The site on this antitoxin poses a problem of mixed chemistry: nonpolar side chains, exposed backbone and charges of both signs share one surface of helices and loops. An antibody Fv must cover the nonpolar groups while compensating the polar ones for the water it displaces.

The target sequence is: MKERIISNPDICGGEPCIKGTRIPVHIILSHLAAGDDFDIILKNFPGITIEDIKACLEYASYLATEKEISIS

The starting Fv is: VH: QVQLQQSGPELVRPGVSVKISCKGSGHESTNLGLHWVRQSHVKSLEWIGVINPEFGNTNYNQRFKGKATMTVDKSSSTAYLELARLTSEDSAIYYCSRHDYKDPEDHQYWGQGTTLTVSS VL: DIMLTQSPLSLPVSLGDQASISCRSSQGLLSSSGDNSLEWYLQKPGQSPKLLIYKTSKRTSGVPDRFSGSGSGTDFILKISRVEAEDLGVYYCFQNRNQPYTFGGGTKLEIK

The two are predicted to dock like this:
């Protein structure tokens, strides 16, 4: 989650996005929820990696615990 | 309705650029990658690249970097392949294609092809 | 780049014969989802390629069960148990495991 997910006000309106892209975390999560596996997502989203998809899941996992994420 | 409609044949001189279109309605929000493929008599089928229609992310076959540029106009549901500095070796039929492997019937859609002839 | 080598280049048959087409990959095609990312297309004269088989062995909708795909590792085969006139054309294998995606050189199925 740390260096792969970025919230930049100038990119995606501050939504959490995969670093180096304009792809919001929620877009990747919605495709997973709709039944796309990692292979399908990689084929349809050129330039992202398995690690990027895992980072989206880790981000959602932290939000589901309602923990505040501290960046030192 | 889900067919991909490509622009008509092109006859051009060497050294110029051409822009081939591929229109497909109703697929922008599905994030199905749009692929470009060419077919020549000499080299048969070659994959050019893929573009994500919503976010515009691309990956190109290295052999076409500098030659091909893929873009999408989301408002018109139209993808474009621009080919630069054309030579006779670029003469081929160019196809766009898209498919959805999640559908139980496993739909795949190909345009009808756009014939490009580069002559002096 | 993953190279796909098809054999034979031309396969003359009589109608009703069994046909077998080979595709050998320069490296394995097993994807992260556990499937081999090998497809088979048929291109009939004057038409765009049409997907027949995906993930090595899965037929697309409308493809008759006389078409079967198999293989693993680097060796893949398309079989047609009883060739019909509608089966004639050029068959291509295709990998979408690694970009750039690549096609085999084609196998022309024709009447002898």
């Amino acid at each position: 989650m740390k260096e792969r997910i970025i919230s930049n006000p100038d990119i995606c309106g501050g939504e959490p996005c995969i670093k180096g892209t304009r792809i919001p975390v929620h877009i990747i999560l919605s495709h997973l929820a709709a039944g796309d596996d990692f292979d399908i997502i990689l084929k349809n989203f050129p330039g992202i990696t398995i690690e990027d998809i895992k980072a989206c899941l880790e981000y959602a996992s932290y939000l589901a615990t309602e923990k505040e994420i501290s960046i030192s | 309705q889900v067919q991909l409609q490509q622009s008509g044949p092109e006859l051009v001189r060497p050294g110029v650029s051409v822009k081939i279109s591929c229109k497909g309605s109703g697929h922008e929000s599905t994030n199905l990658g749009l692929h470009w493929v060419r077919q020549s008599h000499v080299k048969s089928l070659e994959w050019i690249g893929v573009i994500n229609p919503e976010f515009g992310n691309t990956n190109y076959n290295q052999r076409f970097k500098g030659k091909a540029t893929m873009t999408v106009d989301k408002s018109s549901s139209t993808a474009y392949l621009e080919l630069a500095r054309l030579t006779s070796e670029d003469s081929a039929i160019y196809y766009c294609s898209r498919h959805d492997y999640k559908d139980p019937e496993d739909h795949q859609y190909w345009g009808q092809g756009t014939t490009l002839t580069v002559s002096s | 780049d993953i190279m796909l080598t098809q054999s034979p280049l031309s396969l003359p048959v009589s109608l009703g014969d069994q046909a077998s087409i080979s595709c050998r990959s320069s490296q394995g095609l097993l994807s992260s989802s556990g499937d081999n990312s090998l497809e088979w297309y048929l291109q009939k004269p004057g038409q765009s390629p049409k997907l027949l088989i995906y993930k090595t062995s899965k037929r697309t909708s409308g493809v008759p069960d006389r078409f079967s795909g198999s293989g693993s590792g680097t060796d893949f085969i398309l079989k047609i148990s009883r060739v019909e006139a509608e089966d004639l054309g050029v068959y291509y294998c295709f990998q979408n495991r690694n970009q750039p995606y690549t096609f085999g050189g084609g196998t022309k199925l024709e009447i002898k």

All structures and outcomes here come from computational prediction, and none is measured. Numbering is sequential along each chain, and residues without a heavy-chain or light-chain label belong to the target. Each design is compared with the parent sequence, the best found up to that point.

The first design mutates heavy-chain leucine 32 to tyrosine, glycine 33 to alanine, asparagine 57 to threonine and threonine 58 to serine. The modelled interaction gets stronger, and all four mutations are kept. Heavy-chain Thr57 trades packing against Pro46 for a hydrogen bond to its backbone and contact with Thr21. This may outweigh the backbone hydrogen bond to Asn44 lost at heavy-chain position 33, although no mutation is tested alone.

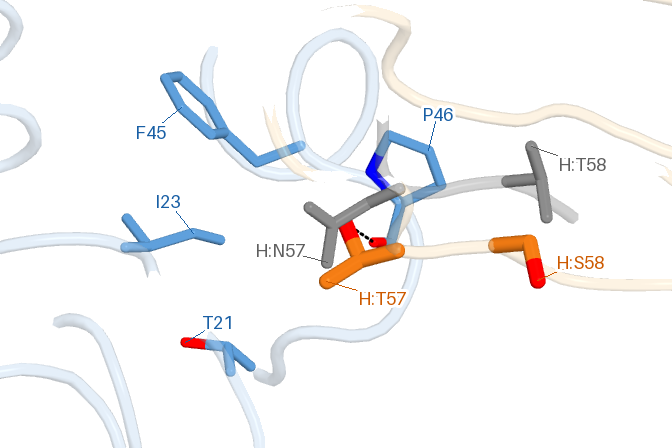
Heavy-chain asparagine 57 to threonine and threonine 58 to serine, with old side chains gray, new ones orange, and target Thr21, Ile23, Phe45 and Pro46 blue. Throughout, dashed lines are the polar contacts of just the one model drawn; the discussion ignores those that don't recur across predictions.

Mutating heavy-chain asparagine 52 to isoleucine, tyrosine 101 to glutamate and lysine 102 to arginine is predicted to weaken binding greatly. No reliable placement emerges. Plausibly, isoleucine cannot replace the hydrogen bond from heavy-chain Asn52 to the Asn44 backbone, and glutamate lacks the ring that lies against Lys43 and Asn44.

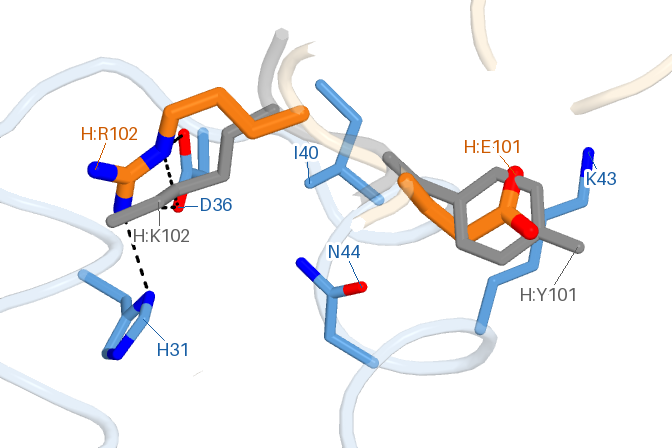
Heavy-chain lysine 102 to arginine and tyrosine 101 to glutamate, with target Asp36, Lys43 and Asn44.

The next design takes heavy-chain asparagine 59 to leucine and lysine 102 to methionine, with light-chain serine 32 to leucine and asparagine 96 to serine. Predicted binding strengthens, making this the parent sequence. Where lysine rests against Asp36, heavy-chain Met102 also reaches His31 and Asn44, as suits a flexible, uncharged side chain. Heavy-chain Leu59 covers Gly47 as well as Pro46, light-chain Leu32 finds a nonpolar partner in Ile50, and light-chain Ser96 hydrogen-bonds to Lys43.

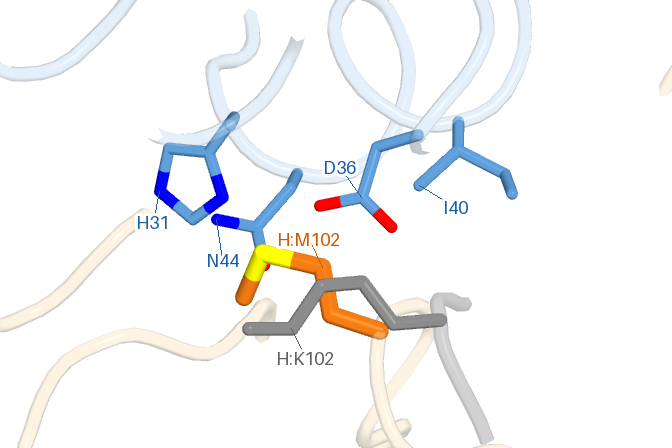
Heavy-chain lysine 102 to methionine, with target His31, Asp36, Ile40 and Asn44.

With heavy-chain serine 58 to threonine, leucine 59 to asparagine and methionine 102 to valine, plus light-chain lysine 58 to asparagine, the modelled interaction gets much weaker. Heavy-chain Val102 makes no lasting contact, probably because it is too short. Heavy-chain Asn59 gains a hydrogen bond to the Gly47 backbone, which apparently does not compensate.

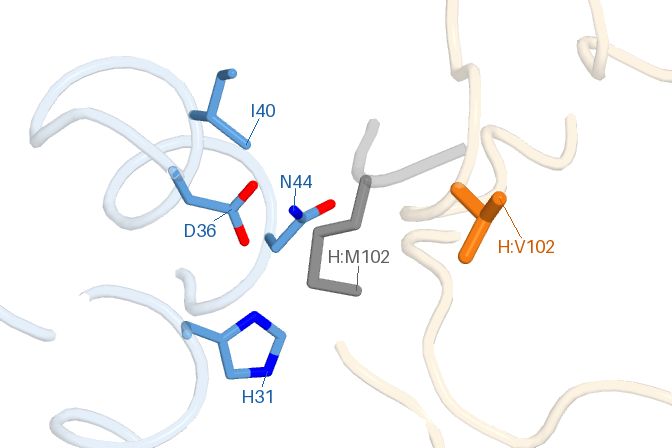
Heavy-chain methionine 102 to valine, with target His31, Asp36, Ile40 and Asn44.

A related design combines heavy-chain tyrosine 32 to serine, leucine 59 to asparagine and methionine 102 to valine, and is predicted to weaken binding. Heavy-chain Val102 only grazes Asp36, and heavy-chain Asn59 no longer covers Gly47. Both mutations recur from the previous design, which casts suspicion on the pair without separating them.

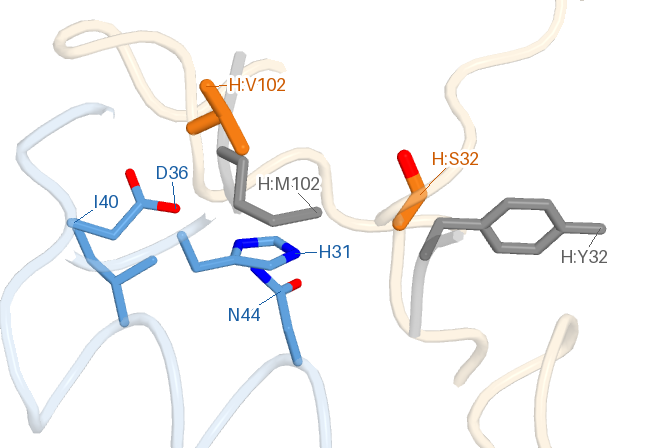
Heavy-chain methionine 102 to valine and tyrosine 32 to serine, with target His31, Asp36 and Asn44.

Heavy-chain tyrosine 32 to proline and serine 58 to alanine, together with light-chain serine 31 to lysine and serine 96 to valine, weaken the modelled interaction sharply. Light-chain Lys31 forms a salt bridge with Asp39 but also approaches Lys43, so repulsion may offset the gain. Light-chain Val96 lacks the hydroxyl that bonds to Lys43, and heavy-chain Asn31 loses its hydrogen bond to His31.

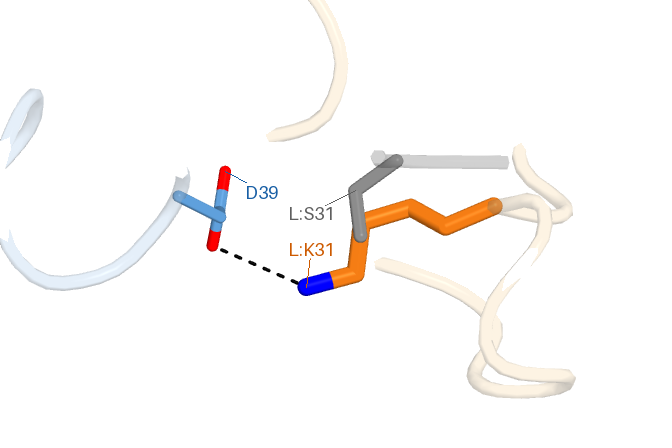
Light-chain serine 31 to lysine, with target Asp39.

Another design changes heavy-chain tyrosine 32 to histidine and tyrosine 101 to glutamine, and light-chain serine 37 to tryptophan. Predicted binding is far weaker. The tryptophan lies against Asp39 and Lys43, but heavy-chain positions 31, 32, 101 and 102 all lose interactions with Asn44. Light-chain Asp35 also comes close to target Asp37, a possible source of repulsion.

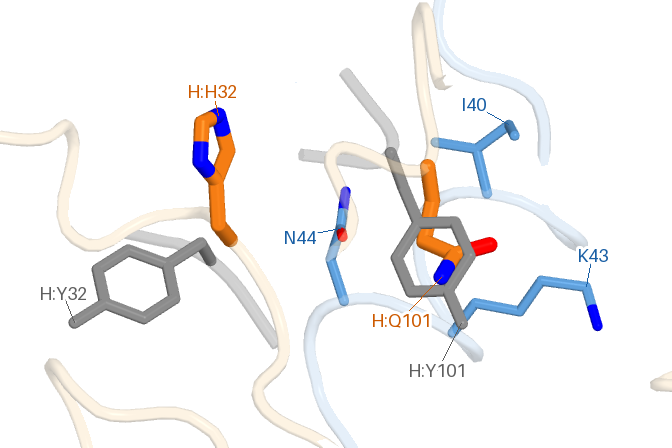
Heavy-chain tyrosine 101 to glutamine and tyrosine 32 to histidine, with target Ile40, Lys43 and Asn44.

When heavy-chain tyrosine 32 to leucine and serine 58 to glutamate accompany light-chain serine 31 to isoleucine and serine 33 to phenylalanine, the modelled interaction gets much weaker. The Fv cannot be positioned with confidence. The two light-chain serines border the acidic patch of Asp37 and Asp39, which may tolerate bulky hydrophobic groups poorly.

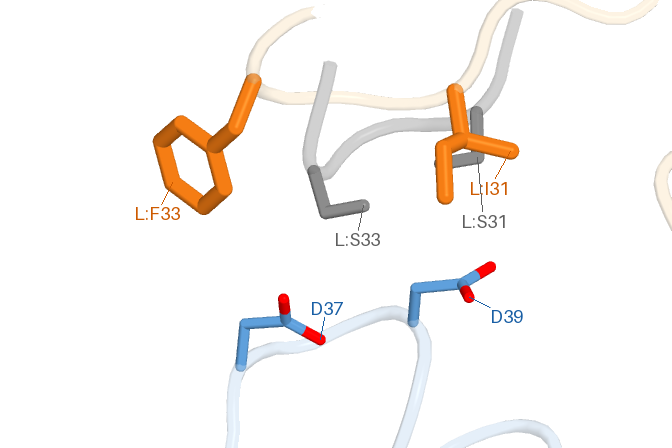
Light-chain serine 33 to phenylalanine and serine 31 to isoleucine, overlaid on the parent pose near target Asp37 and Asp39.

Mutating heavy-chain asparagine 31 to tyrosine and serine 58 to threonine, with light-chain serine 31 to asparagine, weakens predicted binding. Heavy-chain Tyr31 sits against Ile27 and His31 but gives up hydrogen bonds to His31 and Asn44. Those bonds may matter more than the added packing, including that of light-chain Asn31 against Asp39.

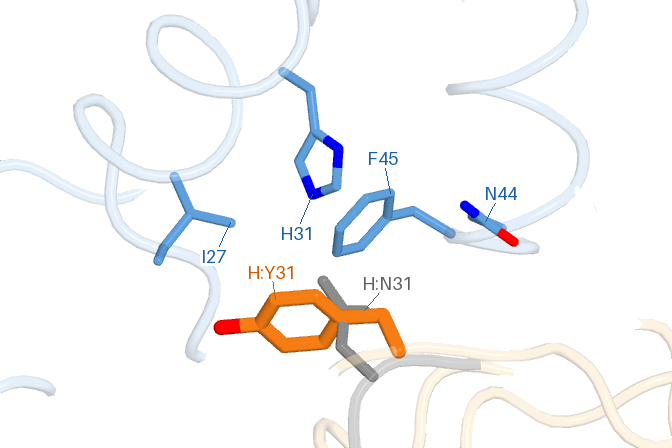
Heavy-chain asparagine 31 to tyrosine, with target Ile27, His31, Asn44 and Phe45.

The following design carries heavy-chain phenylalanine 55 to tyrosine and leucine 59 to phenylalanine, plus light-chain serine 96 to alanine. Its modelled interaction is weaker. Heavy-chain Tyr55 keeps Ile23, Ile27 and Phe45 and adds Pro24, so its contacts do not explain the decline. Elsewhere, heavy-chain Phe59 merely brushes Pro46, light-chain Ala96 loses the hydrogen bond to Lys43, and heavy-chain Asn31 loses that to His31.

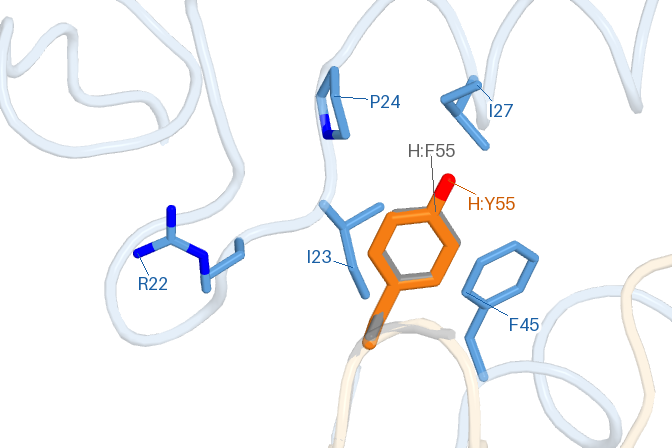
Heavy-chain phenylalanine 55 to tyrosine, with target Ile23, Pro24, Ile27 and Phe45.

Heavy-chain proline 53 to isoleucine, combined with light-chain serine 37 to aspartate and glutamine 99 to aspartate, is predicted to strengthen binding, and all three enter the parent sequence. Light-chain Asp37 turns a glancing contact with Lys43 into a salt bridge, despite the nearby Asp39. Neither of the other new residues holds a target contact. However, heavy-chain Thr57 now meets Ile23 and heavy-chain Ser58 bonds backbone to backbone with Pro46, perhaps because removing proline lets their loop adjust.

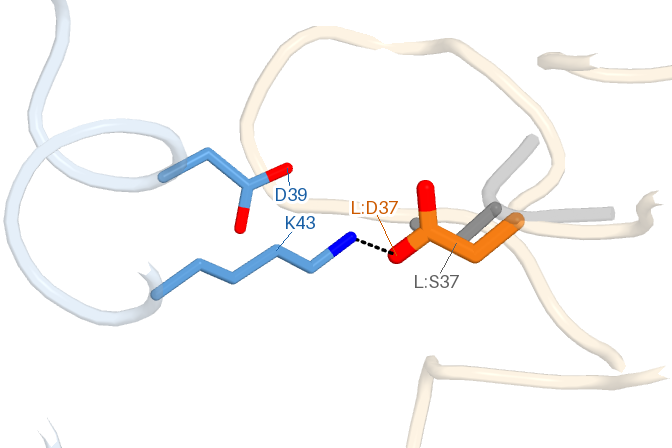
Light-chain serine 37 to aspartate, with target Asp39 and Lys43.

With heavy-chain asparagine 31 to aspartate, serine 58 to leucine and methionine 102 to alanine, plus light-chain serine 33 to threonine, the modelled interaction gets weaker. Heavy-chain Asp31 loses the hydrogen bonds to His31 and Asn44, and alanine scarcely reaches the surface that methionine covers, which by now includes Ile40. Heavy-chain Leu58 retains the backbone bond to Pro46.

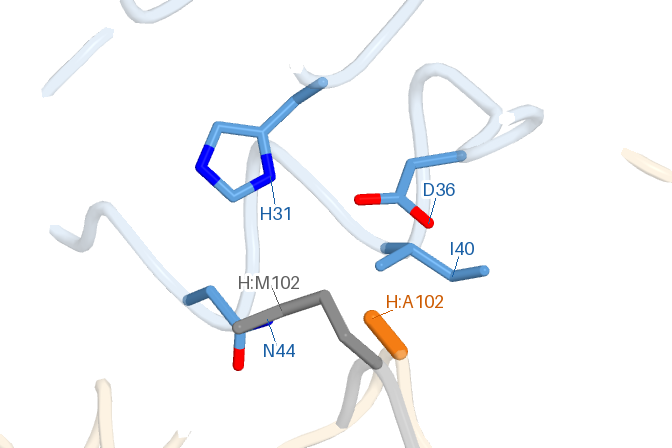
Heavy-chain methionine 102 to alanine, with target His31, Asp36, Ile40 and Asn44.

A further design mutates heavy-chain alanine 33 to leucine and phenylalanine 55 to histidine, and light-chain aspartate 37 to lysine and arginine 97 to asparagine. Predicted binding weakens greatly, leaving no dependable model of the complex. In the parent geometry, the new lysine would face the like-charged Lys43, and histidine would bring polarity to the nonpolar patch around Ile23 and Ile27.

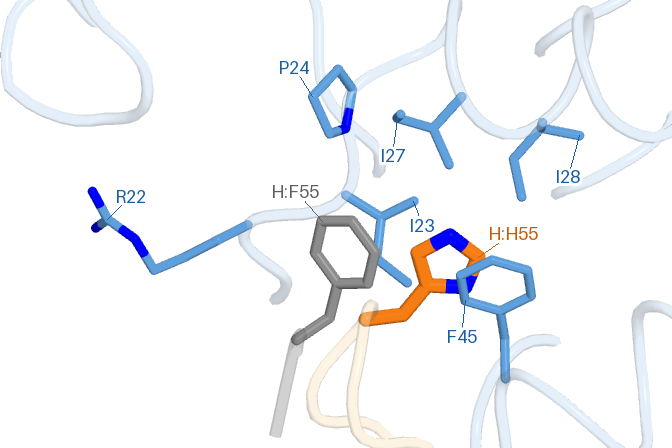
Heavy-chain phenylalanine 55 to histidine, overlaid on the parent pose near target Ile23, Pro24, Ile27 and Phe45.

Changing heavy-chain valine 50 to arginine, phenylalanine 55 to leucine and tyrosine 101 to arginine, with light-chain tyrosine 101 to valine, makes the modelled interaction far weaker. Placement is again uncertain. One arginine may crowd Pro46, where valine fits, while the other may repel Lys43.

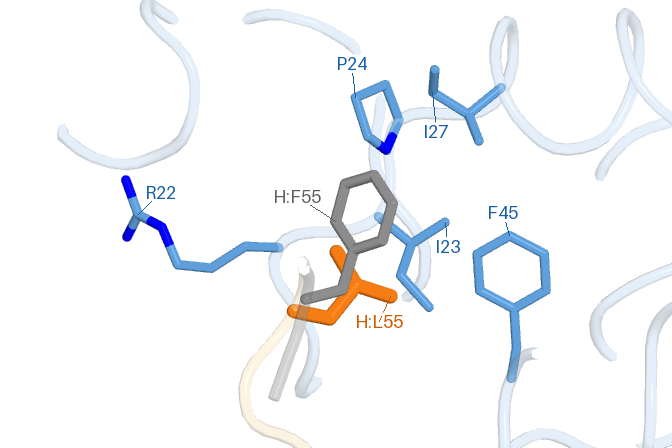
Heavy-chain phenylalanine 55 to leucine, overlaid on the parent pose near target Ile23, Pro24, Ile27 and Phe45.

Heavy-chain phenylalanine 55 to leucine, serine 58 to lysine and tyrosine 101 to phenylalanine together are predicted to weaken binding severely. The Fv shifts, carrying heavy-chain Leu55 off the nonpolar patch to Thr21 and Gly47, and heavy-chain Phe101 from Lys43 to Asp36, Ile40 and Asn44. Hydrogen bonds from heavy-chain positions 31, 52 and 58 disappear, suggesting that one or more of the replaced residues helps hold the interface in register.

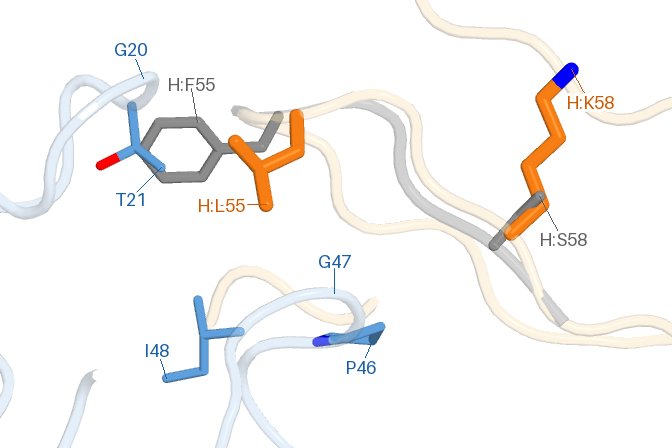
Heavy-chain phenylalanine 55 to leucine and serine 58 to lysine, with the parent overlaid on the new pose near target Thr21, Pro46 and Gly47.

The best design overall is the one that introduces light-chain Asp37, retaining the mutations of the first and third designs. Its interface is modelled with confidence, and its predicted binding is much stronger than that of the starting Fv.

Its sequence is: VH: QVQLQQSGPELVRPGVSVKISCKGSGHESTNYALHWVRQSHVKSLEWIGVINIEFGTSLYNQRFKGKATMTVDKSSSTAYLELARLTSEDSAIYYCSRHDYMDPEDHQYWGQGTTLTVSS VL: DIMLTQSPLSLPVSLGDQASISCRSSQGLLSLSGDNDLEWYLQKPGQSPKLLIYKTSKRTSGVPDRFSGSGSGTDFILKISRVEAEDLGVYYCFQSRNDPYTFGGGTKLEIK

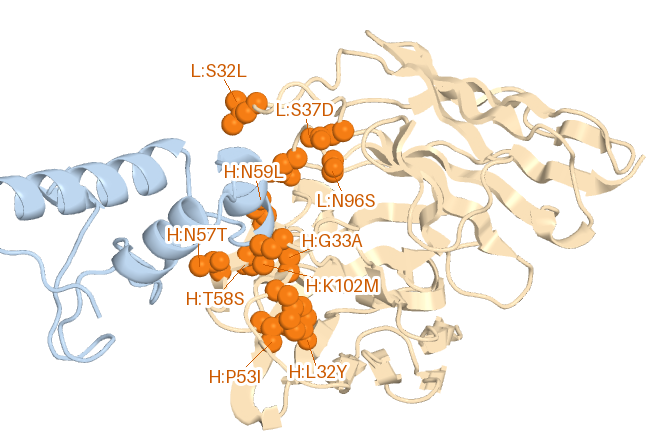
The whole final complex, with the target pale blue, the binder pale orange and side chains that differ from the start as orange spheres.

Although grouped mutations leave individual contributions uncertain, the predictions favor nonpolar packing framed by specific hydrogen bonds. The packing comes from heavy-chain Phe55 on Ile23, Pro24, Ile27 and Phe45, aliphatic heavy-chain residues 50 and 59 near Pro46, heavy-chain Tyr101 against Lys43, the long, uncharged heavy-chain Met102, and light-chain Leu32 on Ile50. The hydrogen bonds call for small, neutral polar residues: heavy-chain Asn31, Asn52 and Thr57 along His31, Asn44 and Pro46, and light-chain Ser31 and Ser96 at Asp39 and Lys43. Light-chain Asp37 supplies a countercharge for Lys43. The predictions disfavor designs that shorten heavy-chain residue 102, replace the heavy-chain aromatics at 55 and 101, exchange hydrogen bonds for bulk, or bring positive charge near Lys43.